Scientist: The target is a DUF3168 domain-containing protein from Brevundimonas, possibly just one domain of it. Its sequence is: MEAALIAELLATTNLTALVGQRINWLRRSQGAALPAVVLHRIDGTPDYHLTAASGLVESRIQADCWGRTLAESLAVANAVEAALSGRRFERGVIRFDAILIADRRDDSFDESGSALFRSSLDLMVHHASAS

The starting design is an 84-residue minibinder: SIFEKVKYYAKKKDVKGFEKYARKEVKKMDEKYLDIIIKQSEKRIPKAYRKVKRTKDPKEVKRYKLILKFLKILFRLLLIKLNQ

Where does it sit?

Colleague: Its third and fourth helices lie against a site made mostly of strands, with adjoining loops and a short helical stretch. All structures and binding effects here are computed, not measured.

Scientist: We start with that design as the baseline. Would F75I tighten or loosen the grip? The binder's F75, in helix 4, packs against the target's A98, L100 and H126.

Colleague: Loosen it greatly, by prediction. No reliable bound arrangement emerges. Isoleucine is still hydrophobic, so the ring's reach and flat shape probably matter.

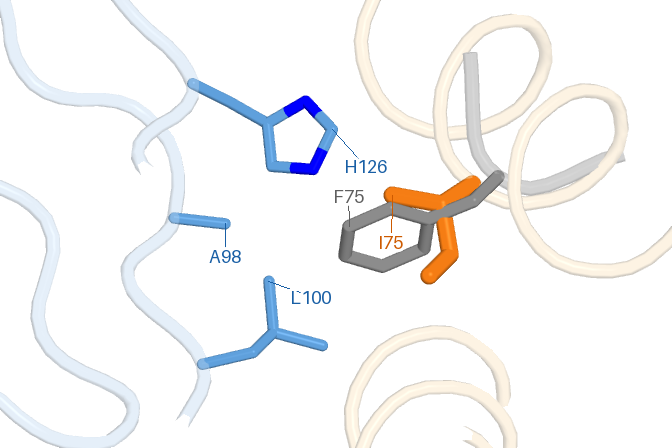
F75I beside target A98, L100 and H126, with the old side chain gray, the new one orange and target residues blue. Dashes in these pictures mark polar contacts in a single prediction; the text follows the consensus of the predictions, so the two can differ.

Scientist: Does L68Y with L79A favour or disfavour binding? Both are in helix 4. L68 has no steady target contact, while L79 rests on the target's L56, D97 and H126.

Colleague: The pair strongly disfavours predicted binding, and the pose becomes uncertain. Alanine may leave a gap, but the tyrosine could also be responsible.

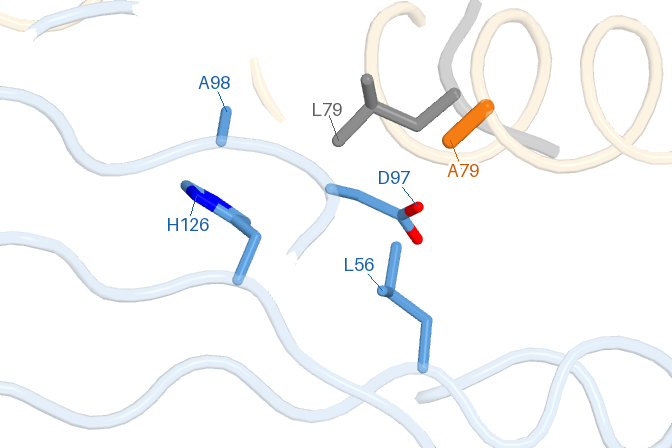
L79A beside target L56, D97, A98 and H126.

Scientist: Does Y49R gain or lose affinity? This helix 3 tyrosine hydrogen-bonds to the target's R60 and D122, and also lies against A102, D103 and M124.

Colleague: It loses a great deal of predicted affinity. Arginine forms a salt bridge with target D122 but brings positive charge near R60, and the binder's P46 and R50 lose contacts. Neutral tyrosine probably suits these oppositely charged partners better.

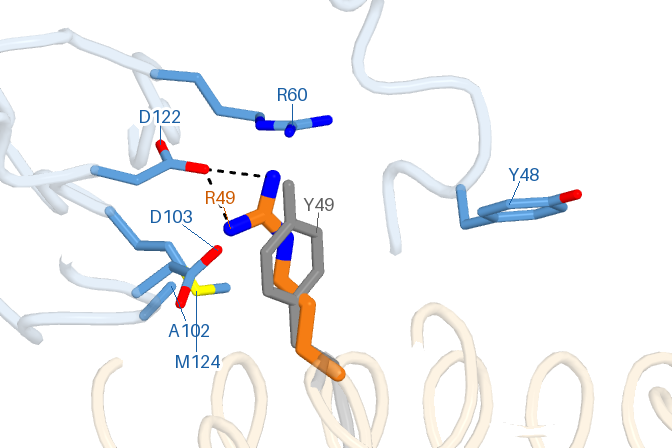
Y49R beside target R60, A102, D103, D122 and M124.

Scientist: Give me a call on L82R: keep, cut or indifferent? L82, near the end of helix 4, leans on the target's R88.

Colleague: Keep; predicted binding improves, making this the baseline. Arginine still packs against target R88 and adds a hydrogen bond to D97's backbone, which apparently outweighs the like charges.

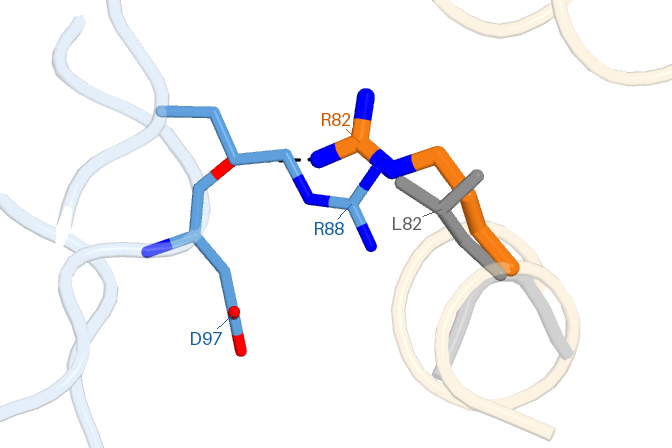
L82R beside target R88 and D97.

Scientist: What do K53Y and R82E together do to the grip? K53, in helix 3, forms salt bridges with the target's D103 and D122, close to R105. R82 has the contacts you just described.

Colleague: They loosen it sharply in the model. Tyrosine only grazes target R60. Glutamate pairs with target R88 but gives up the backbone hydrogen bond. The new salt bridge seemingly cannot cover the losses, though I can't divide the blame.

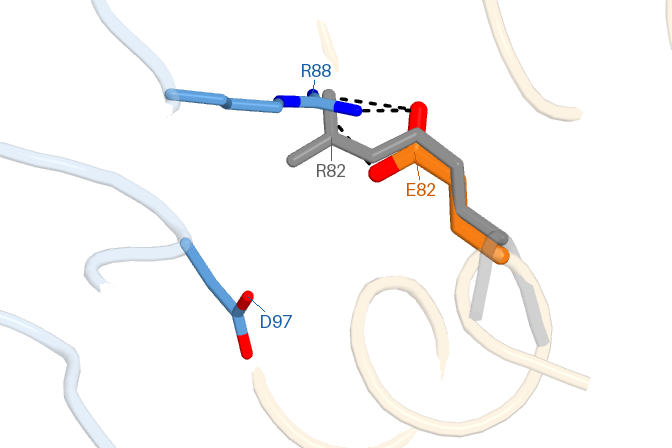
R82E beside target R88 and D97.

Scientist: Does V52G favour binding? V52 is in helix 3, with no steady target contact.

Colleague: Predicted binding is about the same, so the baseline stands. Glycine makes no steady contact either, and the helix seems to tolerate its flexibility.

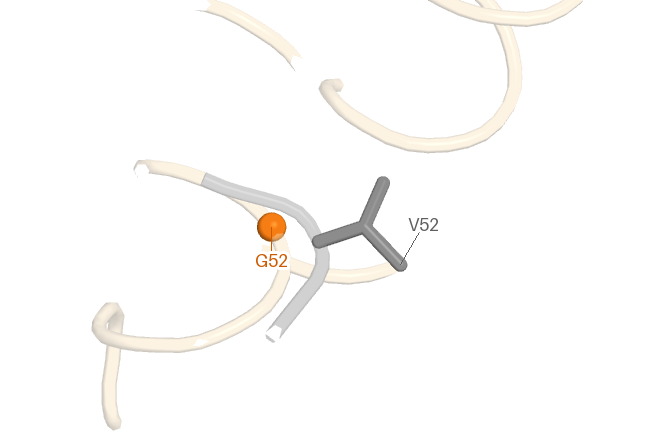
V52G, with no target residue close enough to be drawn.

Scientist: Is affinity gained or lost with S41E and F75S? S41, in helix 3, has no lasting target contact, and F75 covers the target's A98, L100 and H126.

Colleague: Much is lost, the prediction says. E41 stays off the interface, and S75 hardly reaches target H126. Lost ring packing is the likelier cause, although this candidate doesn't isolate it.

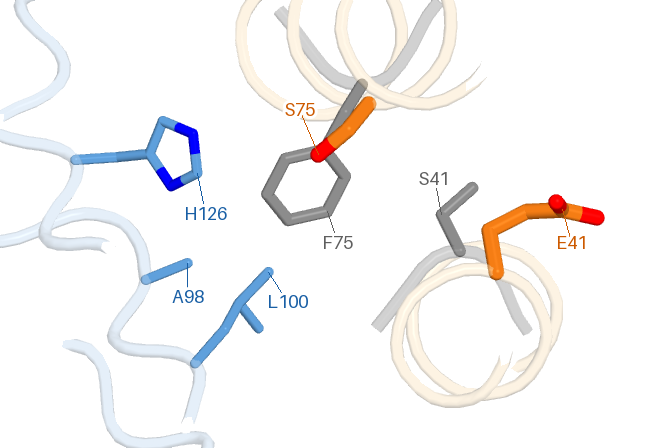
F75S and S41E, with target A98, L100 and H126.

Scientist: Keep or cut F75T, which replaces the ring on that same patch?

Colleague: Cut; modelled binding is far worse, with no dependable pose. Threonine is short, polar and branched near the backbone, so it probably cannot fill the space.

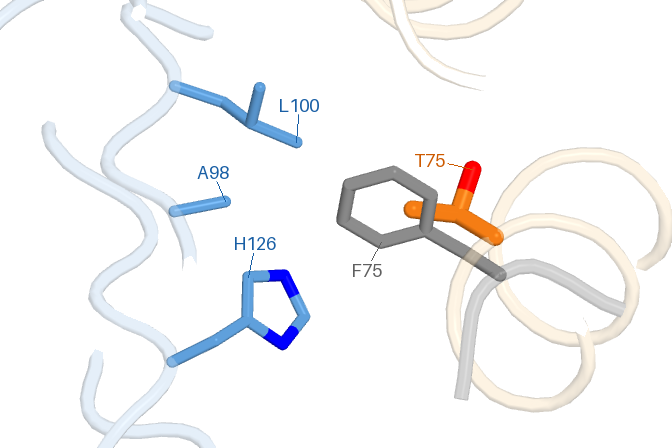
F75T beside target A98, L100 and H126.

Scientist: Would F75T with L79H tighten or loosen the grip? F75 is as before, and L79 now sits against the target's L56, A98 and H126.

Colleague: A large loosening is predicted, again without a settled pose. F75T does that alone, so we learn little about histidine.

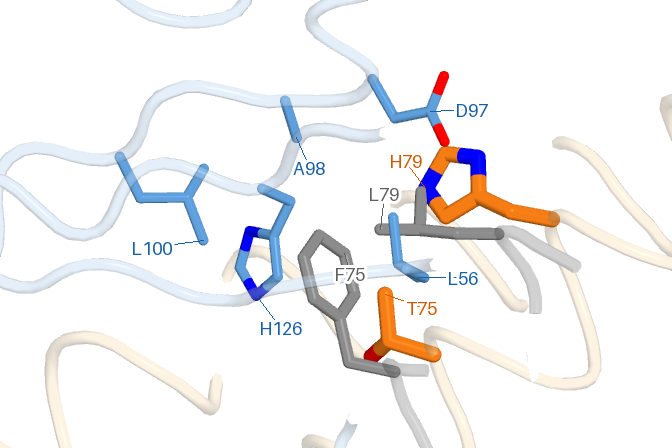
L79H and F75T beside target L56, D97, A98, L100 and H126.

Scientist: Does P46F favour or disfavour binding? This helix 3 proline nestles against the target's L100, I101 and A102.

Colleague: It heavily disfavours computed binding, leaving the placement uncertain. The helix may run too close to the strand for a bulky ring, or proline may help set its shape.

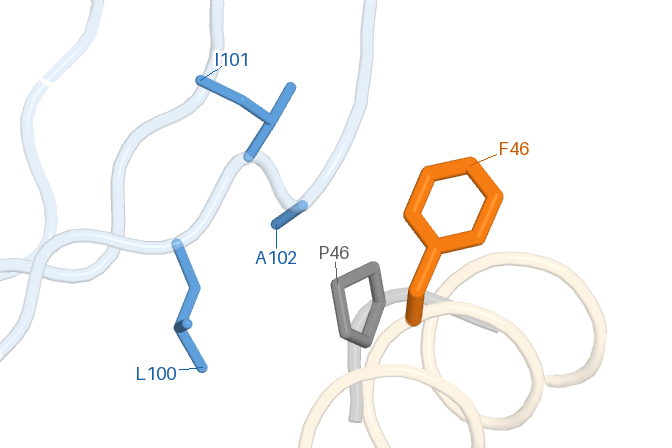
P46F beside target L100, I101 and A102.

Scientist: Does K53Y alone gain or lose affinity? The lysine pairs with the target's D103 and D122.

Colleague: It loses predicted affinity. Tyrosine just brushes target R60, and the acidic partners probably need lysine's charge. The drop is smaller than with R82E included, suggesting that glutamate hurt too.

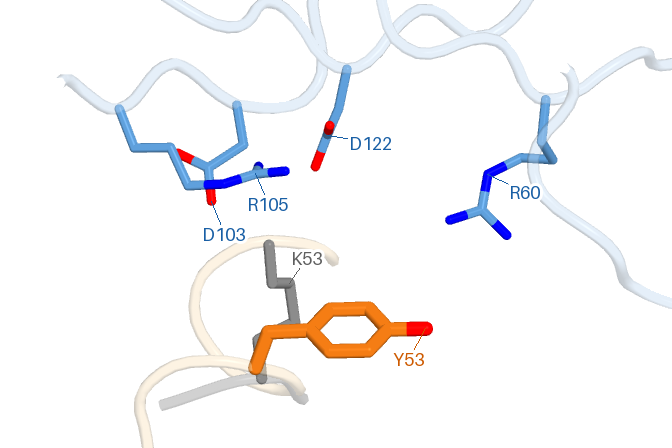
K53Y beside target R60, D103, R105 and D122.

Scientist: What's your call on E42M with R76F? E42, in helix 3, touches the target's L100. R76, in helix 4, currently lies against the target's D47 and L50 and forms a salt bridge with E58.

Colleague: Keep both; binding is expected to improve, and this becomes the baseline. Methionine offers target L100 a nonpolar partner, while phenylalanine spreads across the target's L50, L56, V57, E58 and H126. Better hydrophobic packing plausibly repays the lost salt bridge, but neither change can take sole credit.

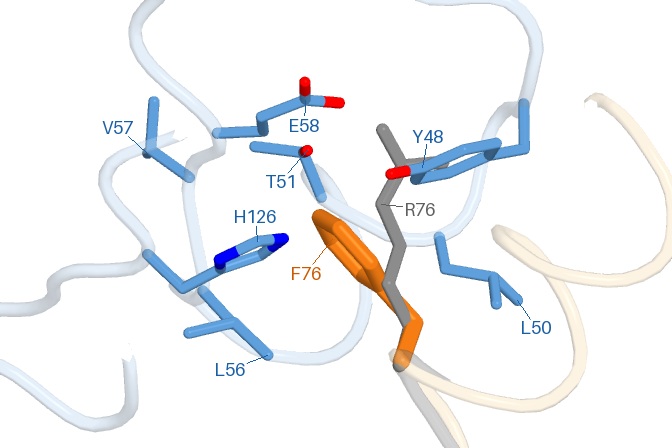
R76F beside target L50, L56, V57, E58 and H126.

Scientist: Would I73M tighten the grip or loosen it? I73, in helix 4, packs against the target's Y48.

Colleague: Neither, likely; the prediction hardly moves and the baseline stays. Methionine only skims target L50, so the Y48 contact seems dispensable.

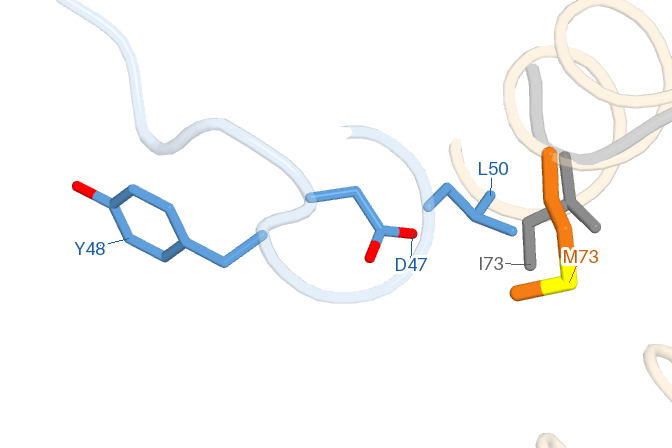
I73M beside target D47, Y48 and L50.

Scientist: Do F76K and R82L favour binding or disfavour it? F76 covers that broad patch, and R82 meets the target's R88 and D97 backbone.

Colleague: They disfavour it in the model. Lysine retains only target L50 and L56. Leucine touches target R88 but cannot make the hydrogen bond. Both losses may count, despite some added packing by the binder's M42 and P46.

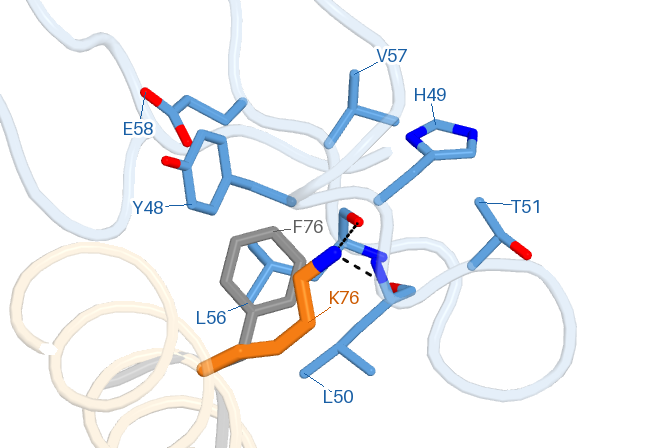
F76K beside target L50, L56, V57 and E58.

Scientist: How does affinity fare with L77D and L79I? In helix 4, L77 touches the target's L50, and L79 its L56, A98 and H126.

Colleague: Predicted affinity is roughly conserved, and neither change is carried forward. Aspartate makes no steady contact, while isoleucine packs against target L56 and D97. Position 77 looks peripheral, and 79 seems to accept a similarly sized hydrophobic residue.

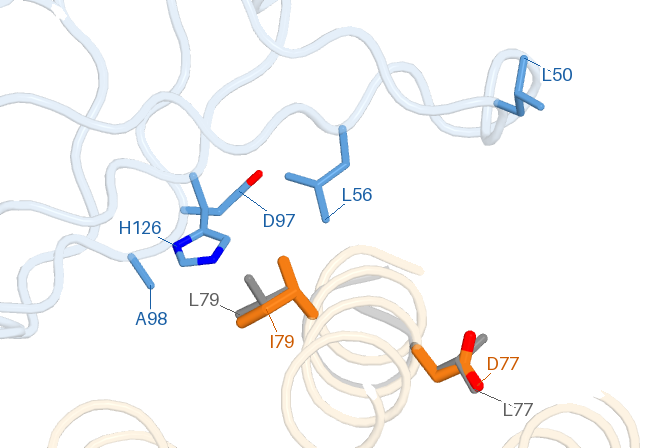
L79I and L77D beside target L50, L56, D97, A98 and H126.

Scientist: Keep or cut Y49R on this baseline? The tyrosine still hydrogen-bonds to the target's R60 and D122.

Colleague: Cut; predicted binding is much worse. Arginine again pairs with target D122 while sitting near R60, and the binder's R50 and R54 lose their hold on target D103. Tyrosine seems to support its neighbours' contacts too.

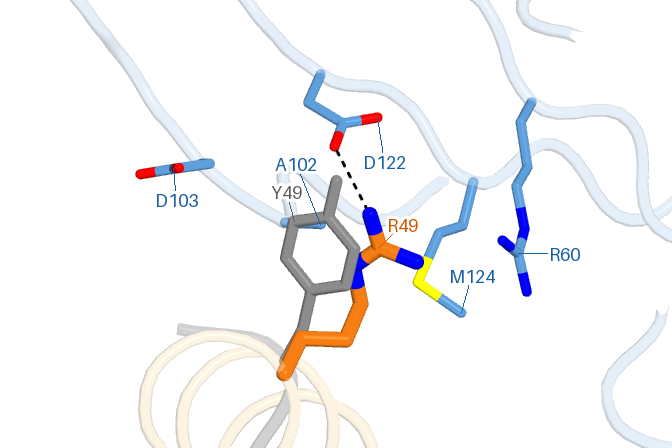
Y49R beside target R60, A102, D103, D122 and M124.

Scientist: Would F75S alone tighten or loosen the grip? The ring still lies on the target's A98, L100 and H126.

Colleague: Loosen it, by prediction. Serine keeps only a faint touch on target H126, probably leaving the patch uncovered. The loss is milder than with S41E included, but the baseline differs too.

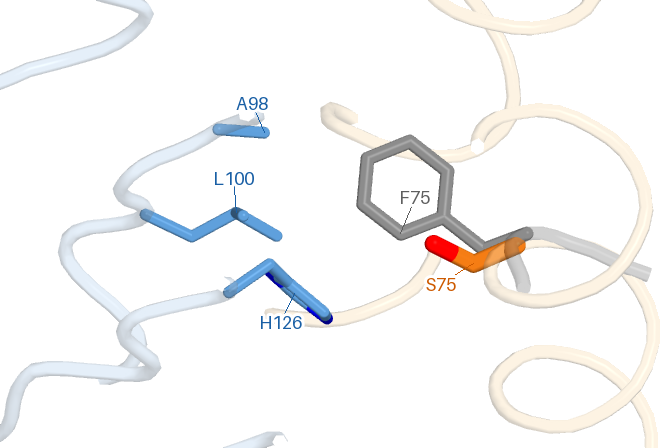
F75S beside target A98, L100 and H126.

Scientist: Does P46W with I73Y favour or disfavour binding? P46 now rests on the target's A102, and I73 on its Y48.

Colleague: It strongly disfavours predicted binding. Tyrosine packs against target L50, but tryptophan scarcely meets I101, and the binder's I45 and Y49 lose contacts. Given P46F, I suspect tryptophan displaces helix 3, though it isn't isolated here.

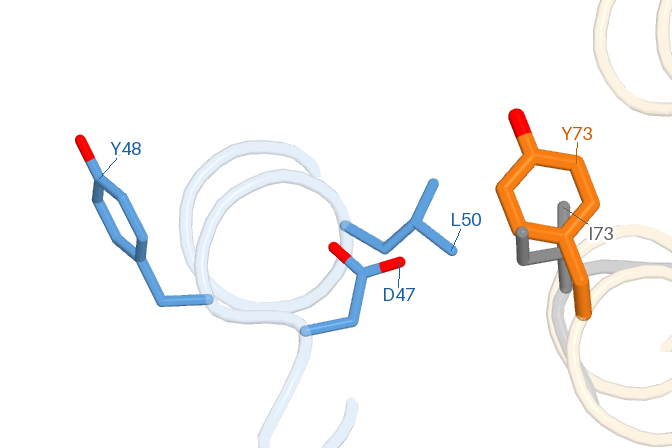
I73Y beside target D47, Y48 and L50.

Scientist: Which design is best overall?

Colleague: The one carrying E42M, R76F and L82R. Its predicted binding is far better than the start's, with a confidently modelled interface. Its sequence is: SIFEKVKYYAKKKDVKGFEKYARKEVKKMDEKYLDIIIKQSMKRIPKAYRKVKRTKDPKEVKRYKLILKFLKILFFLLLIKRNQ

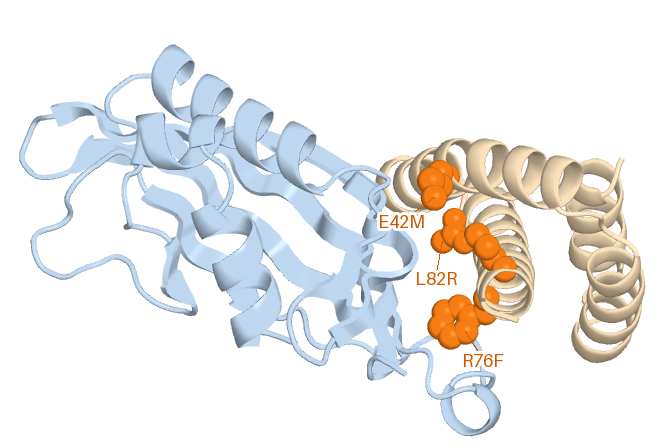
The final complex, with the target pale blue, the binder pale orange and side chains that differ from the start as orange spheres.

Scientist: So what does this target want from a binder?

Colleague: On helix 4, the predictions favour phenylalanine at 75 over target A98, L100 and H126, leucine or isoleucine at 79 against target L56, and arginine at 82 reaching target D97's backbone. Phenylalanine at 76 and methionine at 42 are favoured as a pair, covering nonpolar surface.

On helix 3, they favour compact proline at 46, tyrosine at 49 between target R60 and D122, and lysine at 53 beside target D103 and D122. Binder positions 52, 73 and 77 look more forgiving.

They argue against smaller side chains at 75, bulky rings at 46, arginine at 49 and losing the charge at 53. A new salt bridge appears to be a poor trade here when it costs good packing or hydrogen bonds.